# Mutating a minibinder against a DinB family protein

The surface this binder covers, on a DinB family protein from Bacillales, combines a hydrophobic patch of helices and loops, an exposed strand, and a charged loop off to one side. All structures and outcomes here come from computation, and none has been measured in the lab.

Target sequence: MNLQKTYVEEFKREIAMTRDSLKRIPEDKLSWKPHEKSMSLGQLALHIALIPGQLTQLFSELEREVPNVPLHEARSIDQLLHALDENEEIARNHLMNWNAEELEADWSMVDGGQILLTEPRWVMIRSLMFNHLYHHRGQLTVYLRLLNISVPAIYGASADEFE

Starting binder, 84 residues: MRRLSRRERRRREEREFRRRFAAAFEELAEEAEESGDGEDEELRRRLRNRSGEDLARRVVRLGPVNPFISQSSYQALIRFFAAL

In silico complex, binder last:
């Protein structure tokens, strides 16, 4: 099995589905929150858009300092989709350049030279990029439902997309 | 005197990491609440919306952890995973 090819093809399909979901977002609802403890729609959406590029960039060197992850709110749909386009290109380029040996190499998160955790790069990509993206994309479908916006069919029919 | 197996040592280290992570989480949350600093507003919101025990479990599920890191290193991990 060629893991690099598998990840590249998965990313191609999944980023297209993610784009479809983000396009449903009404610009006038970007500041809306389902609960005071929740991210706003604009925060959740921008976080989704930034995950692919930010996380593959984080994993691009074998050791990385623990980063800050601000949860900025998207101010427009154009900004959001532009961010997704940039992050898609960054992630695609990293995934296409990691061969089998590089995907198996240990990646470490560090703080001031101290190793905090170490895992093979492919494990980090699977957990903090792919699975994490899908988790938040699932949250987005609930936001769309609460706002009475059509929820796209992802992995199967939704209440709004019958065929 | 019996030596711990690799599995037993990993479980002990995971329990210790979870304990220290949760304690550091509570300290960071208290410090953020007392700060009054506007830059800490988003941190306060993130920590109020998270359980330190739940975050610790997410981290240990990634793989082997080192429980013997500094307080500041625990806080750096907390800031990172609370944002995810």
């Amino acid at each position: 099995m060629n893991l690099q090819k598998t990840y590249v093809e998965e990313f191609k399909r999944e980023i297209a589905m993610t784009r479809d979901s983000l396009k449903r977002i009404p610009e006038d609802k970007l500041s809306w929150k389902p609960h005071e403890k929740s991210m706003s729609l604009g925060q959740l959406a921008l976080h989704i858009a930034l995950i692919p590029g930010q996380l593959t960039q984080l994993f691009s060197e074998l050791e990385r300092e623990v980063p800050n992850v601000p949860l900025h709110e998207a101010r427009s749909i154009d900004q959001l989709l532009h961010a997704l386009d940039e992050n898609e290109e960054i992630a695609r380029n990293h995934l296409m350049n990691w061969n089998a040996e590089e995907l198996e190499a240990d990646w470490s998160m560090v703080d001031g030279g101290q190793i905090l955790l170490t895992e093979p790069r492919w494990v980090m990509i699977r957990s903090l990029m792919f699975n994490h993206l899908y988790h938040h994309r699932g949250q987005l479908t609930v936001y769309l439902r609460l706002l009475n916006i059509s929820v796209p069919a992802i992995y199967g029919a939704s209440a709004d997309e019958f065929e | 005197m019996r030596r711990l197996s690799r599995r037993e040592r990993r479980r002990r280290e995971e329990r210790e990491f979870r304990r220290r992570f949760a304690a550091a989480f509570e300290e960071l949350a208290e410090e953020a609440e007392e700060s009054g600093d506007g830059e800490d507003e988003e941190l306060r919101r993130r920590l109020r919306n998270r359980s330190g025990e739940d975050l610790a479990r997410r981290v240990v599920r990634l793989g082997p952890v080192n429980p013997f890191i500094s307080q500041s290193s625990y806080q750096a991990l907390i800031r990172f995973f609370a944002a995810l």

At the outset, the binder's fourth helix lies across the hydrophobic patch, the loop before it runs beside the target's strand around L116, and the end of its second helix sits near the target's K37. Each trial mutates the working design, meaning the best design so far, and is compared with it.

## Trial 1: F80Y

Q: What does F80Y do in the binder's fourth helix?

A: The modelled interface deteriorates sharply. F80 nestles among the target's L58, V66, P67, V69, M109 and L128, whereas the tyrosine variant cannot be placed reliably. The added hydroxyl probably finds too little room, or no partner, in this greasy pocket. F80 stays.

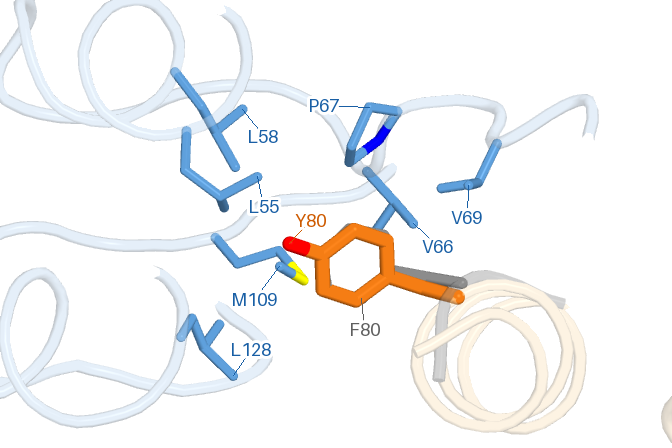
F80Y among the target's L58, V66, M109 and L128, with the old side chain gray, the new one orange and target residues blue. Each close-up shows one of several predicted models, with close polar atoms joined by dashes; the description keeps to bonds found in a majority of the models.

## Trial 2: R46Y

Q: How does R46Y fare in the second helix?

A: It ranks about the same. R46 hydrogen-bonds to the backbone of the target's V69 and rests against L71, while tyrosine makes no lasting contact. Elsewhere, the binder's N66 gains a hydrogen bond to the backbone of the target's I115. Either the arginine contributes little or this gain offsets its loss. The mutation is not kept.

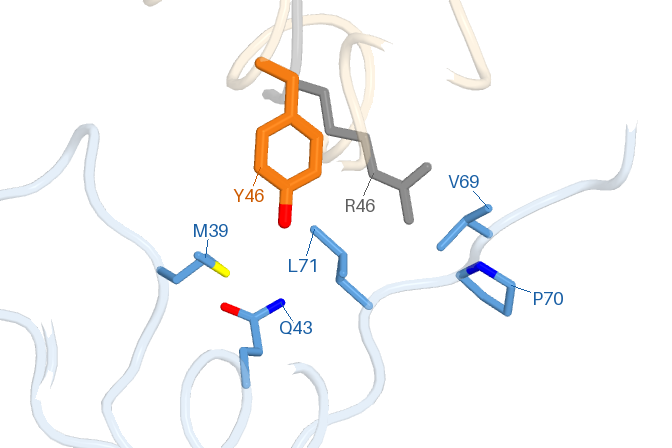
R46Y beside the target's V69, P70 and L71.

## Trial 3: N49Y

Q: What follows from N49Y, in the loop after the second helix?

A: The variant is predicted to bind far more weakly. N49 lies against the target's K37 and hydrogen-bonds to its backbone. With tyrosine, no dependable binding geometry emerges, perhaps because a large ring cannot stand in for a compact amide so near the target's main chain. N49 stays.

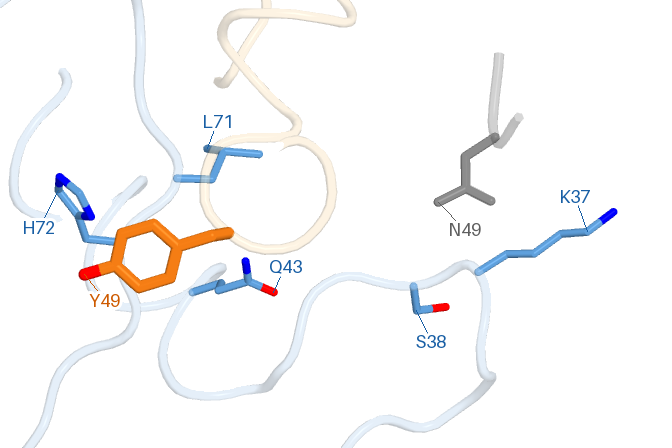
N49Y, overlaid on the working design's pose, near the target's K37, S38 and Q43.

## Trial 4: S51R and F68N

Q: How do the loop mutations S51R and F68N perform together?

A: The modelled interaction gets stronger. Position 51 has no persistent target contact as serine or arginine. F68 only grazes the target's Q114, while N68 hydrogen-bonds to it through the binder's backbone. Asparagine may let the loop settle against the strand, though neither mutation is tested alone. Both enter the working design.

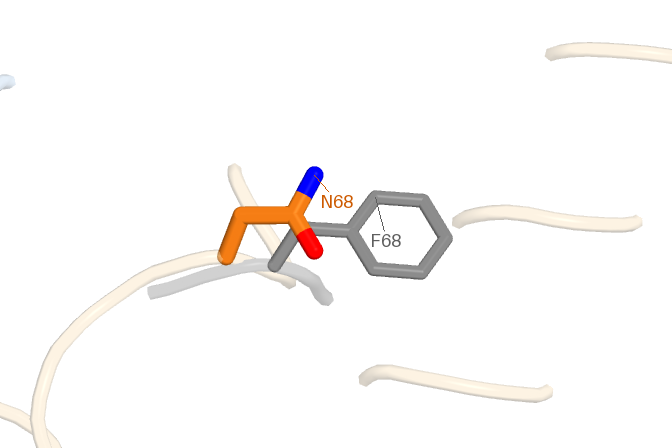
F68N, with no target residue near enough to be drawn.

## Trial 5: N49K and F80W

Q: What happens with N49K in a loop and F80W in the fourth helix?

A: The pair ranks much lower, and its placement on the target is uncertain. Lysine replaces the amide that meets the target's K37 and brings a like charge near it. Tryptophan may overfill the pocket around the target's L58 and L128. Either could be responsible, and both are dropped.

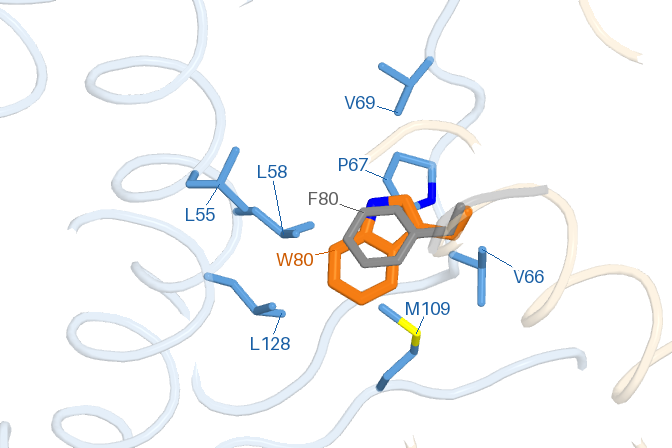
F80W among the target's L58, V66, M109 and L128.

## Trial 6: V59I and L84M

Q: What about V59I in the third helix, with L84M at the C-terminus?

A: Together they are computed to be strongly unfavorable. V59 only brushes the target's L117. L84 sits against the target's L128 and H132, and in the starting design its backbone hydrogen-bonds to H132 and H136. The variant has no trustworthy pose. Both swaps stay hydrophobic, suggesting that shape matters at one or both sites. Neither is kept.

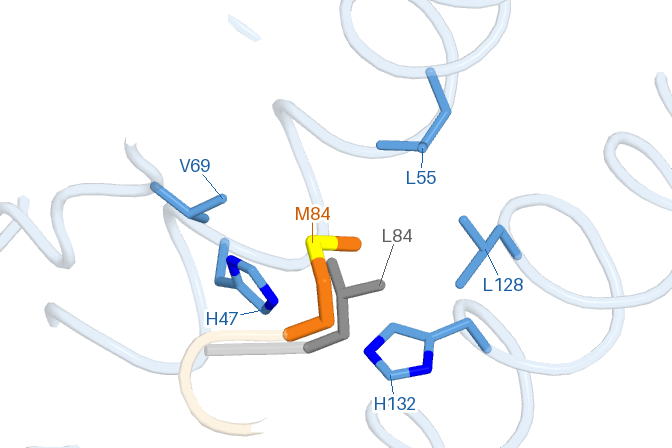
L84M near the target's H47, L128 and H132.

## Trial 7: R48D and A83H

Q: Where do R48D and A83H, in the second and fourth helices, leave the design?

A: Far lower in the ranking, with no clear docking arrangement. R48 makes no consistent target contact, while A83 tucks against the target's V69. Histidine may be too bulky there, but aspartate could also unsettle the second helix. Both are discarded.

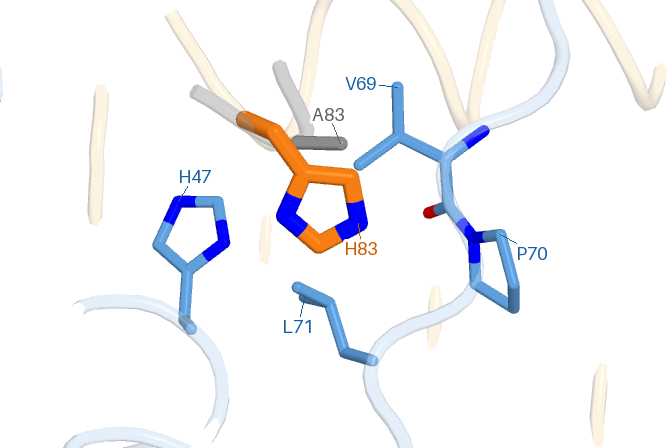
A83H, overlaid on the working design's pose, near the target's H47, V69 and L71.

## Trial 8: L62T

Q: What is the effect of L62T in the third helix?

A: The modelled interaction gets weaker. L62 lightly touches the target's E119, V123 and S127, and the threonine variant's position is unresolved. Such faint contacts hardly explain the drop. Threonine is shorter, more polar and less suited to helices, so it may disturb the binder's own structure. L62 stays.

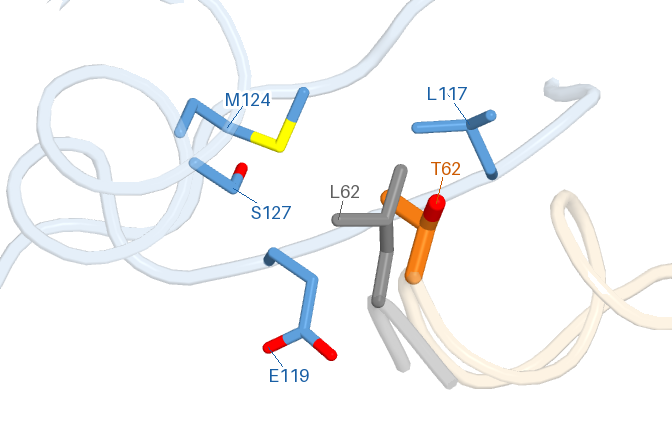
L62T near the target's L117, E119, M124 and S127.

## Trial 9: S72E

Q: How does S72E play out in the fourth helix?

A: The modelled interface is essentially unchanged. Serine and glutamate both just skim the target's D111. The new negative charge carries no evident penalty, presumably because it can face solvent. The working design keeps S72.

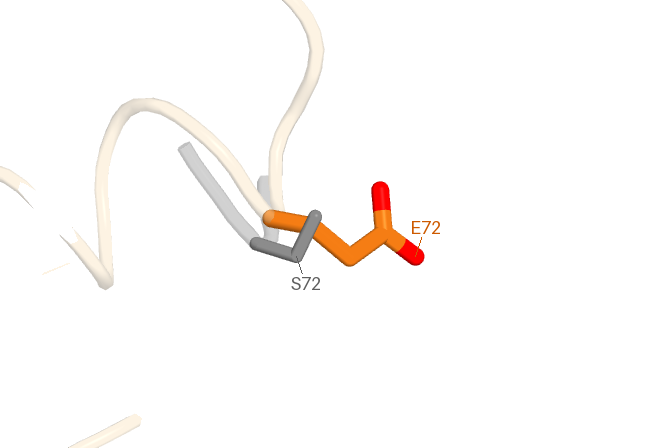
S72E, with no target residue within drawing range.

## Trial 10: G63A

Q: What comes of G63A, in the loop after the third helix?

A: The design is predicted to bind more tightly. In the working design, G63 makes only glancing contact with the target's E119, whereas alanine fits against both L117 and E119. Its methyl group seems to fill a small gap and may also stiffen the loop. G63A is carried forward.

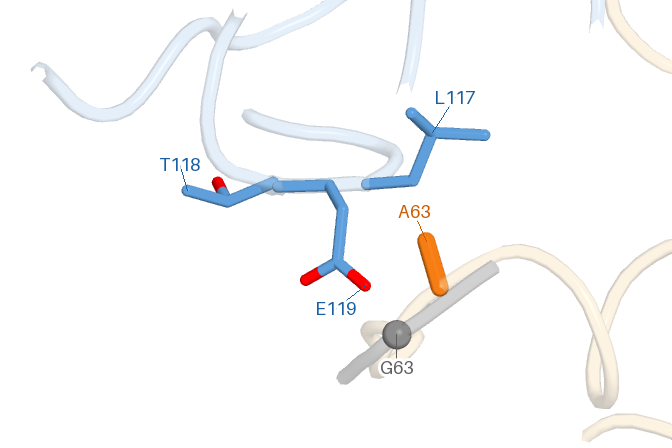
G63A beside the target's L117, T118 and E119.

## Trial 11: R46Y and I69E

Q: What happens when R46Y is paired with the loop mutation I69E?

A: The modelled interface deteriorates badly, leaving no reliable pose. R46 rests on the target's L71, and I69 covers its Q114 and L116. Since R46Y alone was neutral in an earlier working design, I69E is the likelier cause: a carboxylate is a poor cover for leucine. Neither is retained.

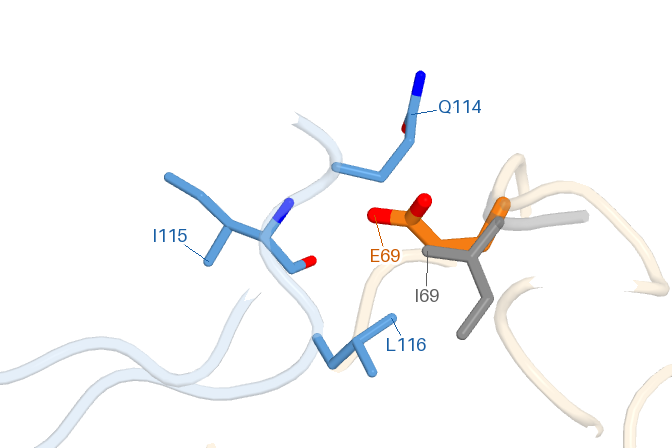
I69E beside the target's Q114, I115 and L116.

## Trial 12: A63L and A83E

Q: How does the design respond to A63L in a loop and A83E in the fourth helix?

A: It ranks much lower and cannot be docked with confidence. A63 fits against the target's L117 and E119, and A83 against V69. Leucine may crowd the first site, while glutamate brings charge to a nonpolar contact at the second. Their effects cannot be separated, and both alanines remain.

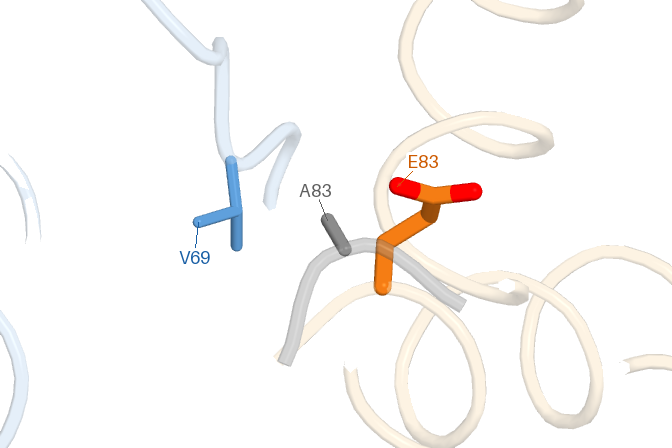
A83E next to the target's V69.

## Trial 13: A63N and S72K

Q: And what of A63N in the same loop, with S72K in the fourth helix?

A: Predicted binding is far weaker. N63 gives up alanine's contact with the target's L117 and only grazes E119. K72, like serine, hardly reaches the target's D111. Farther away, hydrogen bonds vanish between the binder's E42 and the target's Q43, and between the binder's N49 and the target's K37 backbone. The lost packing points toward A63N, though S72K is not cleared. Both are dropped.

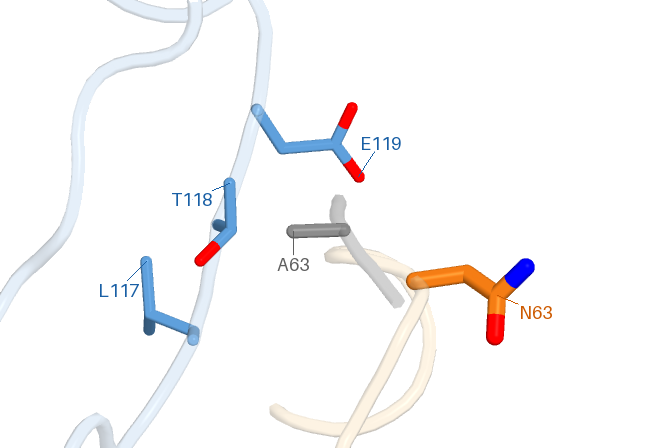
A63N beside the target's L117, T118 and E119.

## Trial 14: L84Y

Q: What does L84Y do at the binder's C-terminus?

A: It is computed to be highly unfavorable. Leucine sits against the target's L128 and H132, but with tyrosine the binder finds no well-defined placement. The rigid, polar-tipped ring probably suits this space poorly. Along with the earlier pair containing L84M, this suggests a site particular about shape. L84 stays.

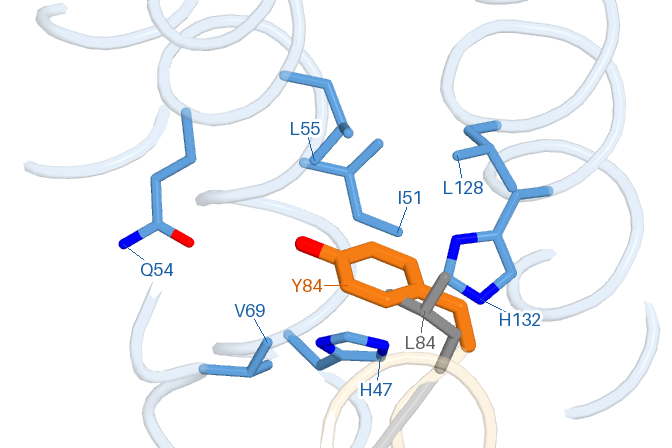
L84Y among the target's H47, L55, L128 and H132.

## Trial 15: P64N

Q: What is the result of P64N, in the loop after the third helix?

A: The modelled interface improves greatly. P64 only skirts the target's L117, T118 and E119. N64 forms a backbone-to-backbone hydrogen bond with T118 and bonds to E119 through both backbone and side chain. Proline has no backbone NH, so replacing it plausibly helps the loop pair with the strand. The binder's N66 also settles onto the target's L116, while the binder's S70 loses a backbone hydrogen bond to Q114. P64N joins the working design.

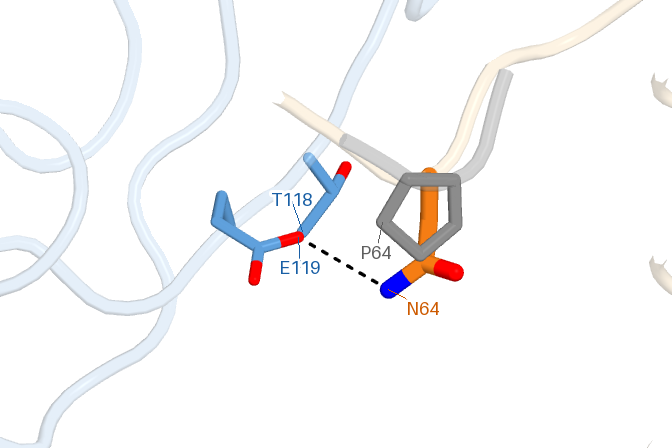
P64N beside the target's T118 and E119.

## Trial 16: R45E

Q: What does the charge reversal R45E do in the second helix?

A: The ranking holds level. In the working design, R45 leans on the target's K37 and hydrogen-bonds to its backbone. Glutamate instead forms a salt bridge with the target's K33. One polar contact apparently substitutes for another, and R45 is retained.

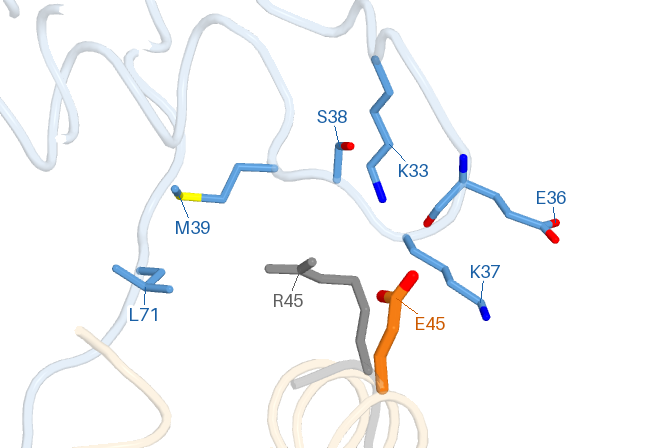
R45E near the target's K33, E36 and K37.

## Trial 17: N66F

Q: How does N66F fare in the loop before the fourth helix?

A: The modelled interaction gets much weaker, and the pose becomes uncertain. N66 hydrogen-bonds to the backbone of the target's I115, pairs backbone to backbone with L116 and lies against that leucine. Phenylalanine cannot make the side-chain bond, and its bulk may pry the loop from the strand. N66 stays.

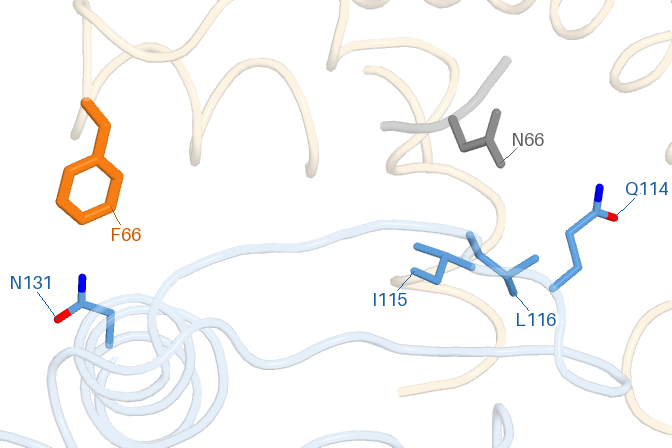
N66F, overlaid on the working design's pose, near the target's Q114, I115 and L116.

## The final design

The best design overall comes from trial 15 and carries S51R, G63A, P64N and F68N. It ranks far above the start, with a confidently predicted interface.

Final sequence: MRRLSRRERRRREEREFRRRFAAAFEELAEEAEESGDGEDEELRRRLRNRRGEDLARRVVRLANVNPNISQSSYQALIRFFAAL

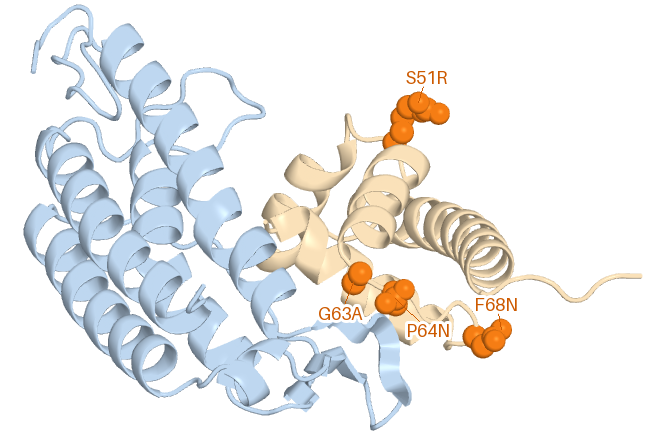
The whole final complex, with the target pale blue, the binder pale orange and side chains that differ from the start as orange spheres.

## What this target wants from a binder

The predictions favor a closely fitted hydrophobic anchor. The binder's F80 fills the pocket around the target's L58, V66, M109 and L128, and its L84 meets L128 and H132. Tyrosine is strongly disfavored at both positions. The binder's A76, L77, F81 and A83 complete this face. Larger, polar residues at 83 look risky, though they were tried only in pairs.

Along the target's strand from Q114 to E119, the predictions favor a binder loop that offers hydrogen bonds: asparagine at 64 and 66, and probably at 68. Alanine suits 63, isoleucine at 69 covers the target's L116, and leucine is preferred to threonine at 62. Avoid proline at 64, phenylalanine at 66 and, less certainly, anything larger than alanine at 63 or a negative charge at 69.

Near the target's K37, the compact N49 is favored over tyrosine. Binder positions 45, 46 and 72 each tolerate the single mutation tried there, with no predicted gain.